# A minibinder on the helical face of a POT1/Cdc13 protein

The binder covers a mostly helical patch of aromatic and aliphatic side chains, edged by loops, on a telomeric single-stranded DNA binding POT1/Cdc13 domain-containing protein from grasses (Poaceae).

Target sequence: MEEAAAPERKRPRDGDVGPSTAAAAAAASGEAQYVYLPIADALKAPGARVCLFAAVSEIGAAVRSRGTDFTLTLRIVDHSRASAISVTFFADNTALLPCVRSSGDVISLHNVVITMHHGEFFVTYNKRFSSFALFEGKVSTGCIPYQHSMKYHGSKHDSEFLTHLRMWLVYNPPGEYVTAS

Starting binder, 65 residues: EELSPKERRMLRAFEEFLRLLREQYGDPSDEELEEFFESLPGFFPPPEVPVLRRIFERAKAEIRQ

Predicted complex (target, then binder):
């Protein structure tokens, strides 16, 4: 098993196993604040603050919203669902919005909230308590985000999750899973 | 033996991952590689796991050449 997700006893020890084991280890050490859920599981807990790791399937344009804010909507997908879900960001400076370089890149979201409106789920990002980081989608890239919000804290555990998601993206490119019904 | 386009992409991805690990951290043990693979099925439907196992074993063998 290669690094980005698979630490060795004499090597960096991030993400030895899948998310459920990492969550147990983090809880034992007091690091449980970054327990990542598959999107499908997050949808079972609307209203709760959750953490997601997902591929960006569609990149909306930043547009001026009410007042001085800009808004950006991304469509995100992971292995747990065939359909993507929307996440919307607000900022008074477009440089603070996620500047996704290409579809297929990965976003980590901490402390976001799933909401339902008219029978449709979407992700609410709150600039007061949510944070994000952007990673290239290619397996051969490292685990250092190319952009992150000020409050984002990554951990070495994230490298295993990131590597597994990138592997999933290789096998399931975003264009093959985004369907219109 | 002929791999599908998806399987070929996956083989290359496993090989690149294994090469990155070796270059940055030295050769991983068999136990560490197995731990990586055992956590991977949570991202894939169960019927795909045997295929991924075959590809992963092939990638390991090619990197050790």
């Amino acid at each position: 098993m290669e690094e980005a997700a698979a630490p060795e006893r004499k090597r960096p020890r991030d993400g030895d196993v899948g998310p459920s084991t990492a969550a147990a280890a983090a809880a034992a050490s007091g690091e449980a604040q970054y327990v990542y859920l598959p999107i499908a599981d997050a949808l079972k807990a609307p209203g709760a603050r959750v953490c997601l790791f997902a591929a960006v399937s569609e990149i909306g344009a930043a547009v001026r919203s009410r007042g001085t804010d800009f808004t950006l909507t991304l469509r995100i997908v992971d292995h747990s669902r065939a359909s993507a879900i929307s996440v919307t960001f607000f900022a008074d400076n477009t440089a603070l919005l996620p500047c996704v370089r290409s579809s297929g890149d990965v976003i980590s979201l901490h402390n976001v909230v799933i909401t339902m409106h008219h029978g449709e789920f979407f992700v609410t990002y709150n600039k007061r308590f949510s944070s994000f980081a952007l990673f290239e989608g290619k397996v051969s890239t490292g685990c250092i985000p190319y952009q992150h919000s000020m409050k984002y804290h990554g951990s070495k555990h994230d490298s295993e999750f990131l590597t597994h998601l990138r592997m999933w993206l290789v096998y399931n490119p975003p264009g093959e899973y985004v369907t219109a019904s | 033996e002929e791999l599908s386009p998806k399987e070929r992409r996956m083989l290359r991805a496993f090989e690149e991952f294994l090469r990155l690990l070796r270059e940055q951290y030295g050769d991983p043990s068999d136990e560490e590689l197995e731990e990586f693979f055992e956590s991977l099925p949570g991202f894939f439907p169960p019927p795909e796991v045997p295929v991924l196992r075959r590809i992963f074993e092939r990638a390991k063998a090619e990197i050790r050449q």

Binder helix 1 lies along target T163, M167, V170 and Y171. Helix 2 surrounds target H164, while the next loop and helix 3 also meet target Y171. Each mutant is built from and compared with the parent sequence, the best binder so far. All structures and outcomes here are model predictions, not experimental findings.

## The hydrophobic face and its histidines

Does L33->S/F43->Y leave binding better or worse than in the parent sequence?

Result: Neither; predicted binding is about equal, and the parent stays. Position 33 has no steady target contact. In a shifted pose, binder Y43 retains target H79 and H164 but trades F161 and L165 for W168, which suggests room for a hydroxyl on the ring. Binder F36 gains target M167, while S39 loses its hydrogen bond to target E160.

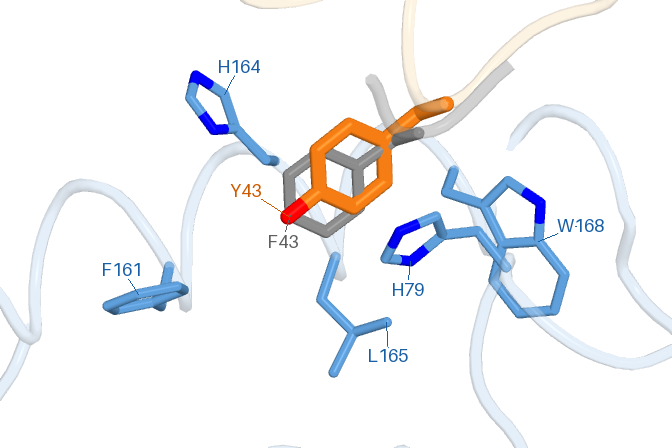
F43->Y (old side chain gray, new orange) is shown with target H79, F161, H164, L165 and W168 (blue). In every panel, a dashed line is a polar contact in that particular model; the discussion ignores those that don't recur across predictions.

How would you describe the impact of M10->K/E34->D on binding?

Result: Strongly negative, the model predicts. Binder M10 nestles against target M167, V170 and Y171, and the mutant cannot be placed reliably. A charge in that greasy patch is the likely cause, though the mutation at noncontacting position 34 may contribute.

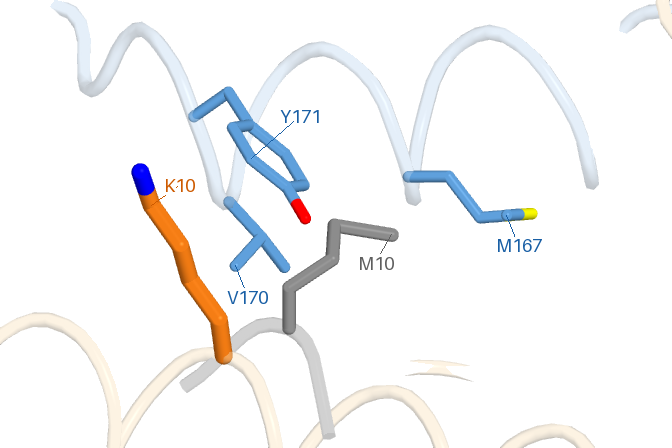
M10->K is shown with target M167, V170 and Y171.

Does the Y25->R/L52->H mutant bind more tightly than the parent sequence?

Result: No; predicted binding is far weaker, with no dependable pose. Binder L52 rests on target Y171, whereas Y25 has no lasting target contact. Histidine may be too polar to replace leucine, or losing Y25 may disturb the binder's fold.

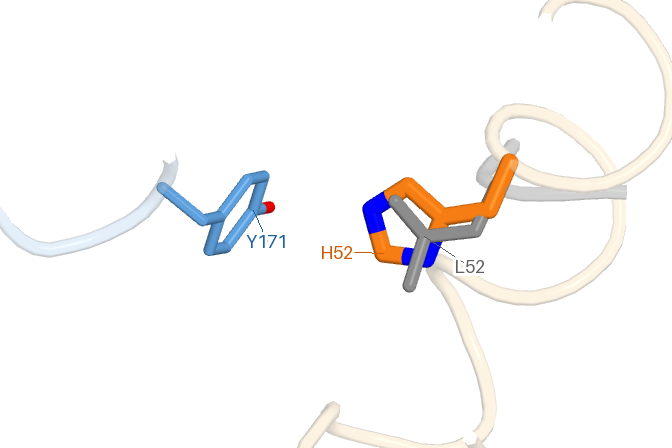
L52->H is shown with target Y171.

Is binding better or worse with L33->F/F44->H?

Result: Much worse in the model, which finds no convincing placement. Binder L33 is off the interface, but F44 reaches from the loop to target W168 and Y171. A smaller, more polar ring probably suits those aromatics poorly.

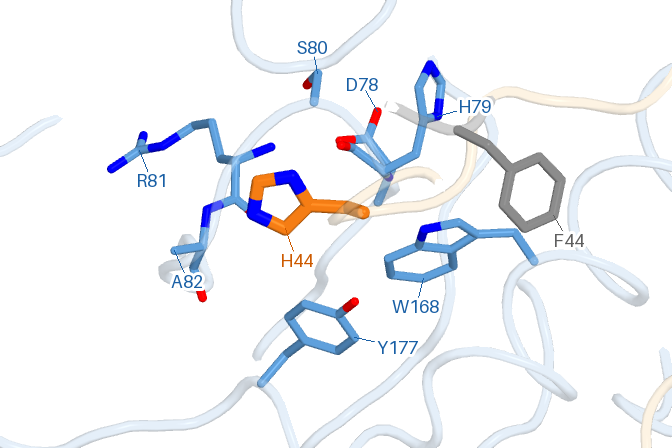
F44->H, overlaid on the parent's pose, is shown near target H79, W168 and Y177.

What impact does E32->S/F36->L have on binding?

Result: A negative one, by prediction. Binder F36 lies against target T163 and H164, with a backbone hydrogen bond to the latter; leucine only grazes both. The pose shifts, bringing binder F17 and L20 onto target V139 and S140, apparently without making up for the ring. Position 32 makes no steady contact.

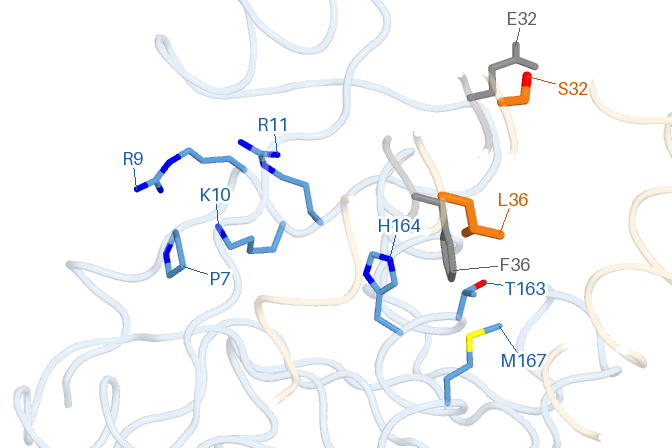
E32->S/F36->L is shown with target residues including R9, K10, T163, H164 and M167.

## The V139 loop and the binder's framework

Does A13->V/L21->K tighten binding to the target?

Result: No; computed binding is weaker. Binder A13 touches target V170, and valine adds V139 and M167 as the pose shifts. More contact need not mean a better fit: branched valine may strain the helix, or K21, which does not engage the target, may unsettle the fold.

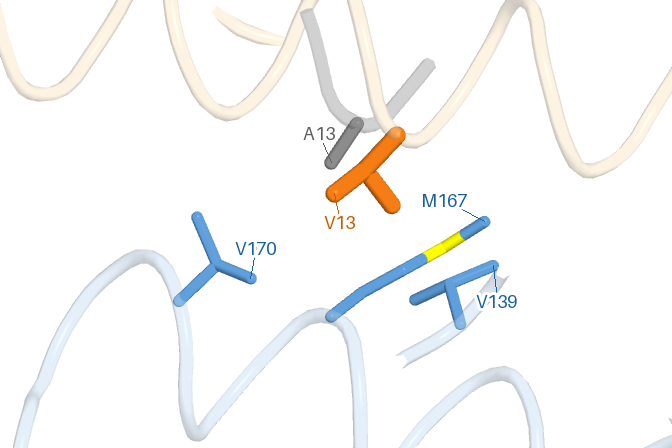
A13->V is shown with target V139, M167 and V170.

Does E32->L/F56->Q make for better or worse binding?

Result: Far worse, as modelled, and the pose becomes uncertain. Neither parent residue steadily touches the target, so contacts do not explain this. Binder F56 may help hold the helices together.

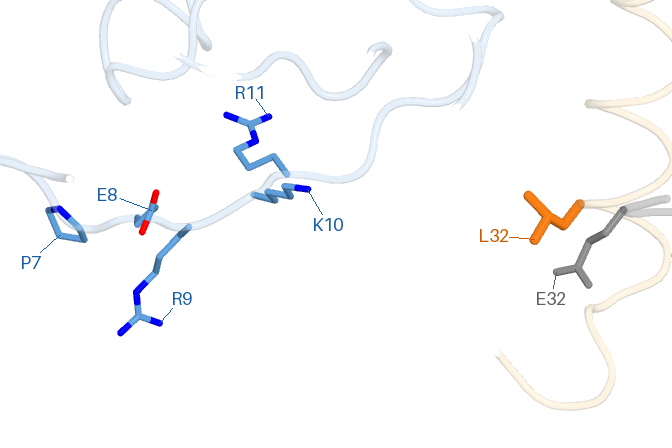
E32->L is shown with target P7, E8, R9, K10 and R11.

## From H164 to Y171

How does L20->H/F36->I affect binding?

Result: Negatively, the model suggests, with no trustworthy pose. In the parent, L20 just brushes target V139, and F36 covers target T163 and H164. A second aliphatic replacement for F36 accompanies a loss, hinting that the ring matters, although neither is tested alone.

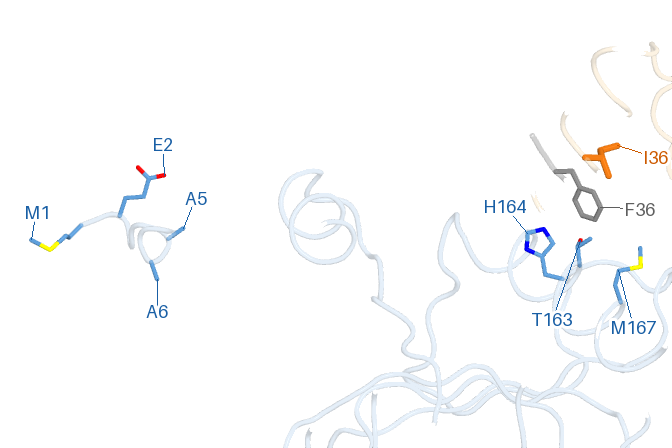
F36->I is shown with target residues including T163, H164 and M167.

Does the E34->K/F44->D mutant hold the target more tightly?

Result: No; binding is predicted to be much weaker, and no clear pose emerges. Binder E34 lies outside the interface. At position 44, a short, charged aspartate presumably cannot replace a ring against target W168 and Y171.

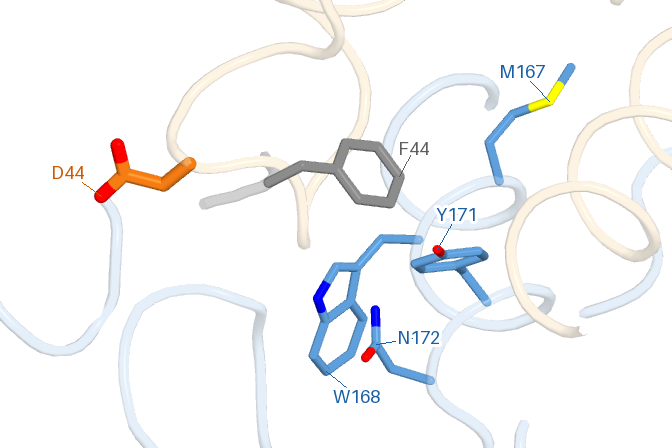
F44->D, overlaid on the parent's pose, is shown with target M167, W168, Y171 and N172.

Does F43->Y/E48->D leave binding better or worse?

Result: Better, by prediction, and this mutant becomes the parent sequence. Binder D48 keeps glutamate's packing against target Y171 and adds a hydrogen bond to it. The pose shifts: Y43 retains target H79, H164 and L165 but leaves F161, and L20 reaches target S140. Since the earlier mutant carrying F43->Y is neutral, the shorter acid is the likelier contributor, though it is not isolated.

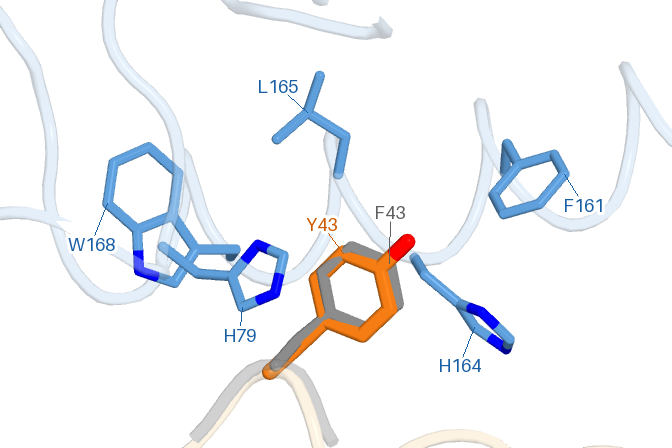
F43->Y is shown with target H79, F161, H164, L165 and W168.

How would you describe the effect of K6->F/F44->W?

Result: Strongly negative for modelled binding. Both positions keep their partners: target Y171 for F6, and target M167, W168 and Y171 for W44. However, binder D48 swaps its hydrogen bond to Y171 for one involving backbone, and L20 and L40 lose target S140 and H164, respectively. The bulkier rings may crowd the site.

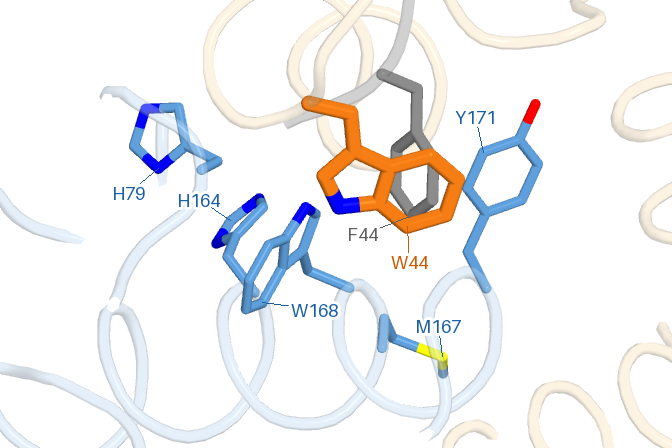
F44->W is shown with target H79, H164, M167, W168 and Y171.

Does L40->Q/D48->V bind more tightly than the parent sequence?

Result: No; expected binding is far weaker, and the binder has no settled position. Glutamine puts a polar group where leucine meets target H164, and valine's side chain cannot hydrogen-bond to target Y171. Either could be responsible.

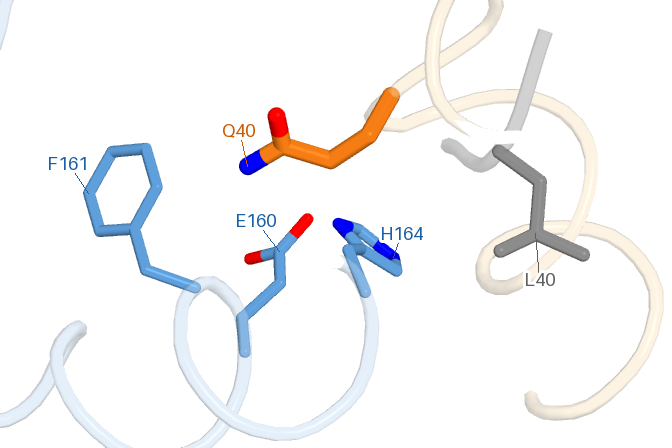
L40->Q, overlaid on the parent's pose, is shown with target E160, F161 and H164.

## Along binder helix 1

Is the target bound better or worse after P5->G/K6->R?

Result: Better in the model, so both mutations enter the parent sequence. Binder R6 lies against target Y171 as lysine does and adds a hydrogen bond, while L20 slips off target S140. Arginine's long reach and flat, hydrogen-donating tip plausibly help. G5 has no steady contact but may alter the start of the helix.

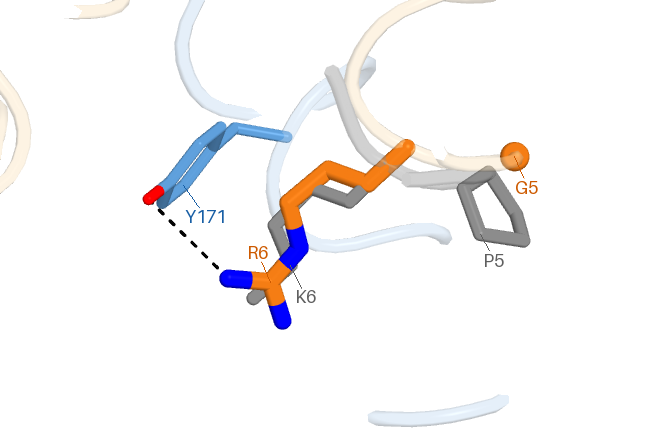
P5->G/K6->R is shown with target Y171.

What is the impact of F14->L/E16->A on binding?

Result: Strongly negative, as computed. Binder L14 still meets target M167, position 16 loses only a glancing contact with target V139, and A13 picks up that residue. These small changes do not explain the large drop; perhaps leucine underfills the space left by the ring.

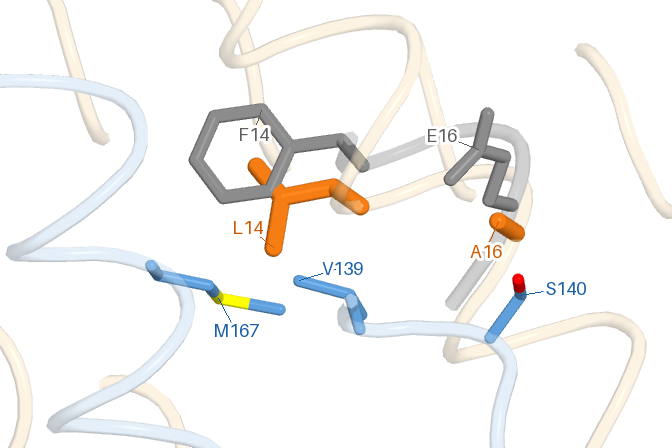
F14->L/E16->A is shown with target V139, S140 and M167.

Is binding tighter with R9->L/S39->V?

Result: No; predicted binding is weaker. Binder R9 hydrogen-bonds to the backbone of target V170 and leans on P173, while leucine only skims V170. Binder V39 touches target H164 without serine's hydrogen bond, and A13 loses target V170. The lost polar links probably outweigh L20's regained contact with target S140.

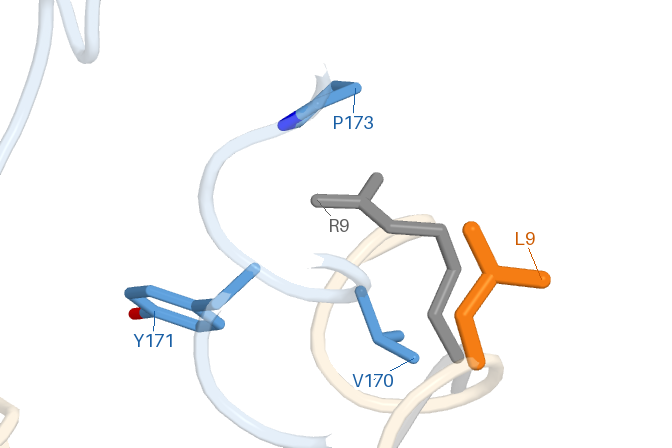
R9->L is shown with target V170, Y171 and P173.

Does F14->Y/Y43->I improve or worsen binding?

Result: It worsens modelled binding. Binder position 14 keeps target M167, and position 43 keeps target H79 and H164, so the contacts offer no explanation. A buried hydroxyl at 14 or the missing ring at 43 could be costly.

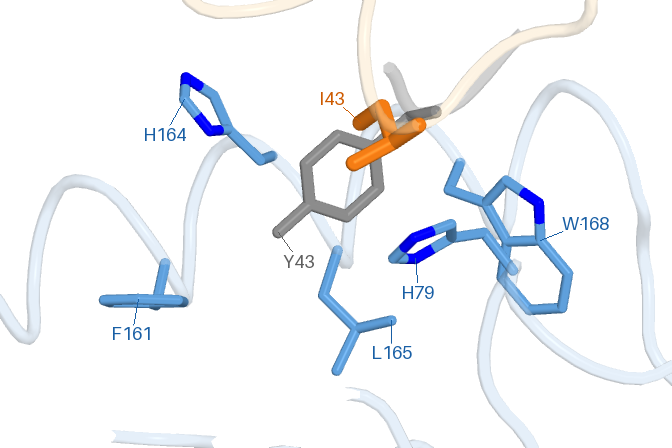
Y43->I is shown with target H79, F161, H164, L165 and W168.

How would you describe the impact of F17->H/E32->D?

Result: Positive for predicted binding, and the mutant becomes the parent sequence. Binder H17 keeps target T163 and M167, while A13 and E16 settle onto target V139. Histidine may suit the threonine by offering a flat ring with more polarity, though noncontacting D32 could also contribute.

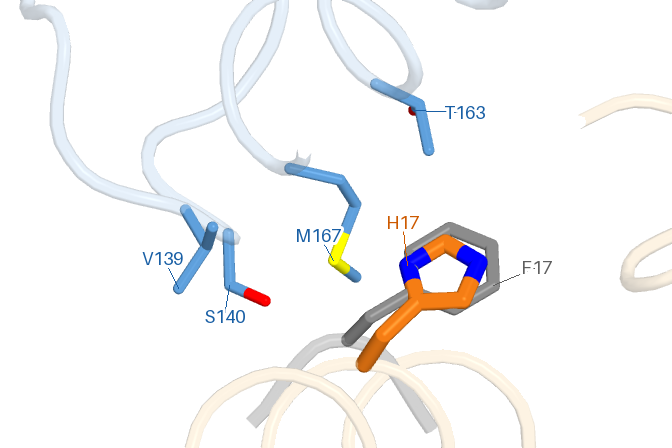
F17->H is shown with target V139, S140, T163 and M167.

## The whole interface

The best design carries P5->G/K6->R/F17->H/E32->D/F43->Y/E48->D. It is predicted to bind far better than the starting binder, with a confidently modelled interface.

Final sequence: EELSGRERRMLRAFEEHLRLLREQYGDPSDEDLEEFFESLPGYFPPPDVPVLRRIFERAKAEIRQ

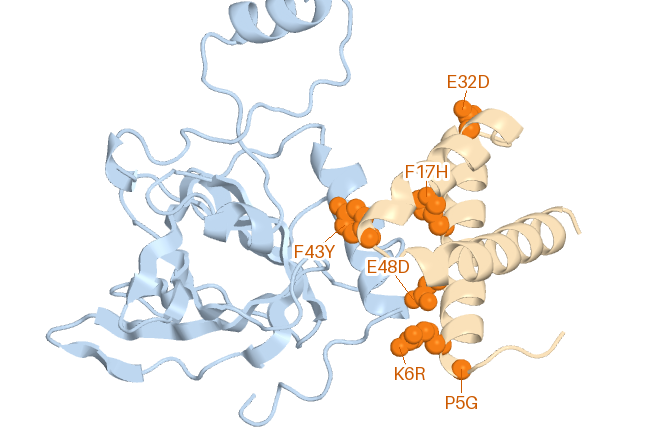
The final complex shows the target in pale blue and the binder in pale orange, with side chains that differ from the start as orange spheres.

Because the mutations come in pairs, preferences at single positions are inferences. The predictions favor a hydrophobic center, with binder M10, F14, F44 and L52 covering target M167, W168, V170 and Y171, and a small A13 alongside. Around it they favor hydrogen-bonding side chains: binder R6 and R9 to the backbones of target Y171 and V170, D48 to target Y171, and S39 to target H164. Near target H79, T163 and H164 they favor rings, namely binder H17, F36 and tyrosine or phenylalanine at 43, with leucine retained at 40.

They disfavor charged or polar replacements at binder positions 10, 40, 44 and 52, aliphatic substitutes for the rings at 14, 36 and 43, and extra bulk at 13, 14 or 44. They also disfavor hydrophobic residues at 6, 9, 39 and 48, and polar replacements for L21, Y25 and F56, which may support the binder's own fold.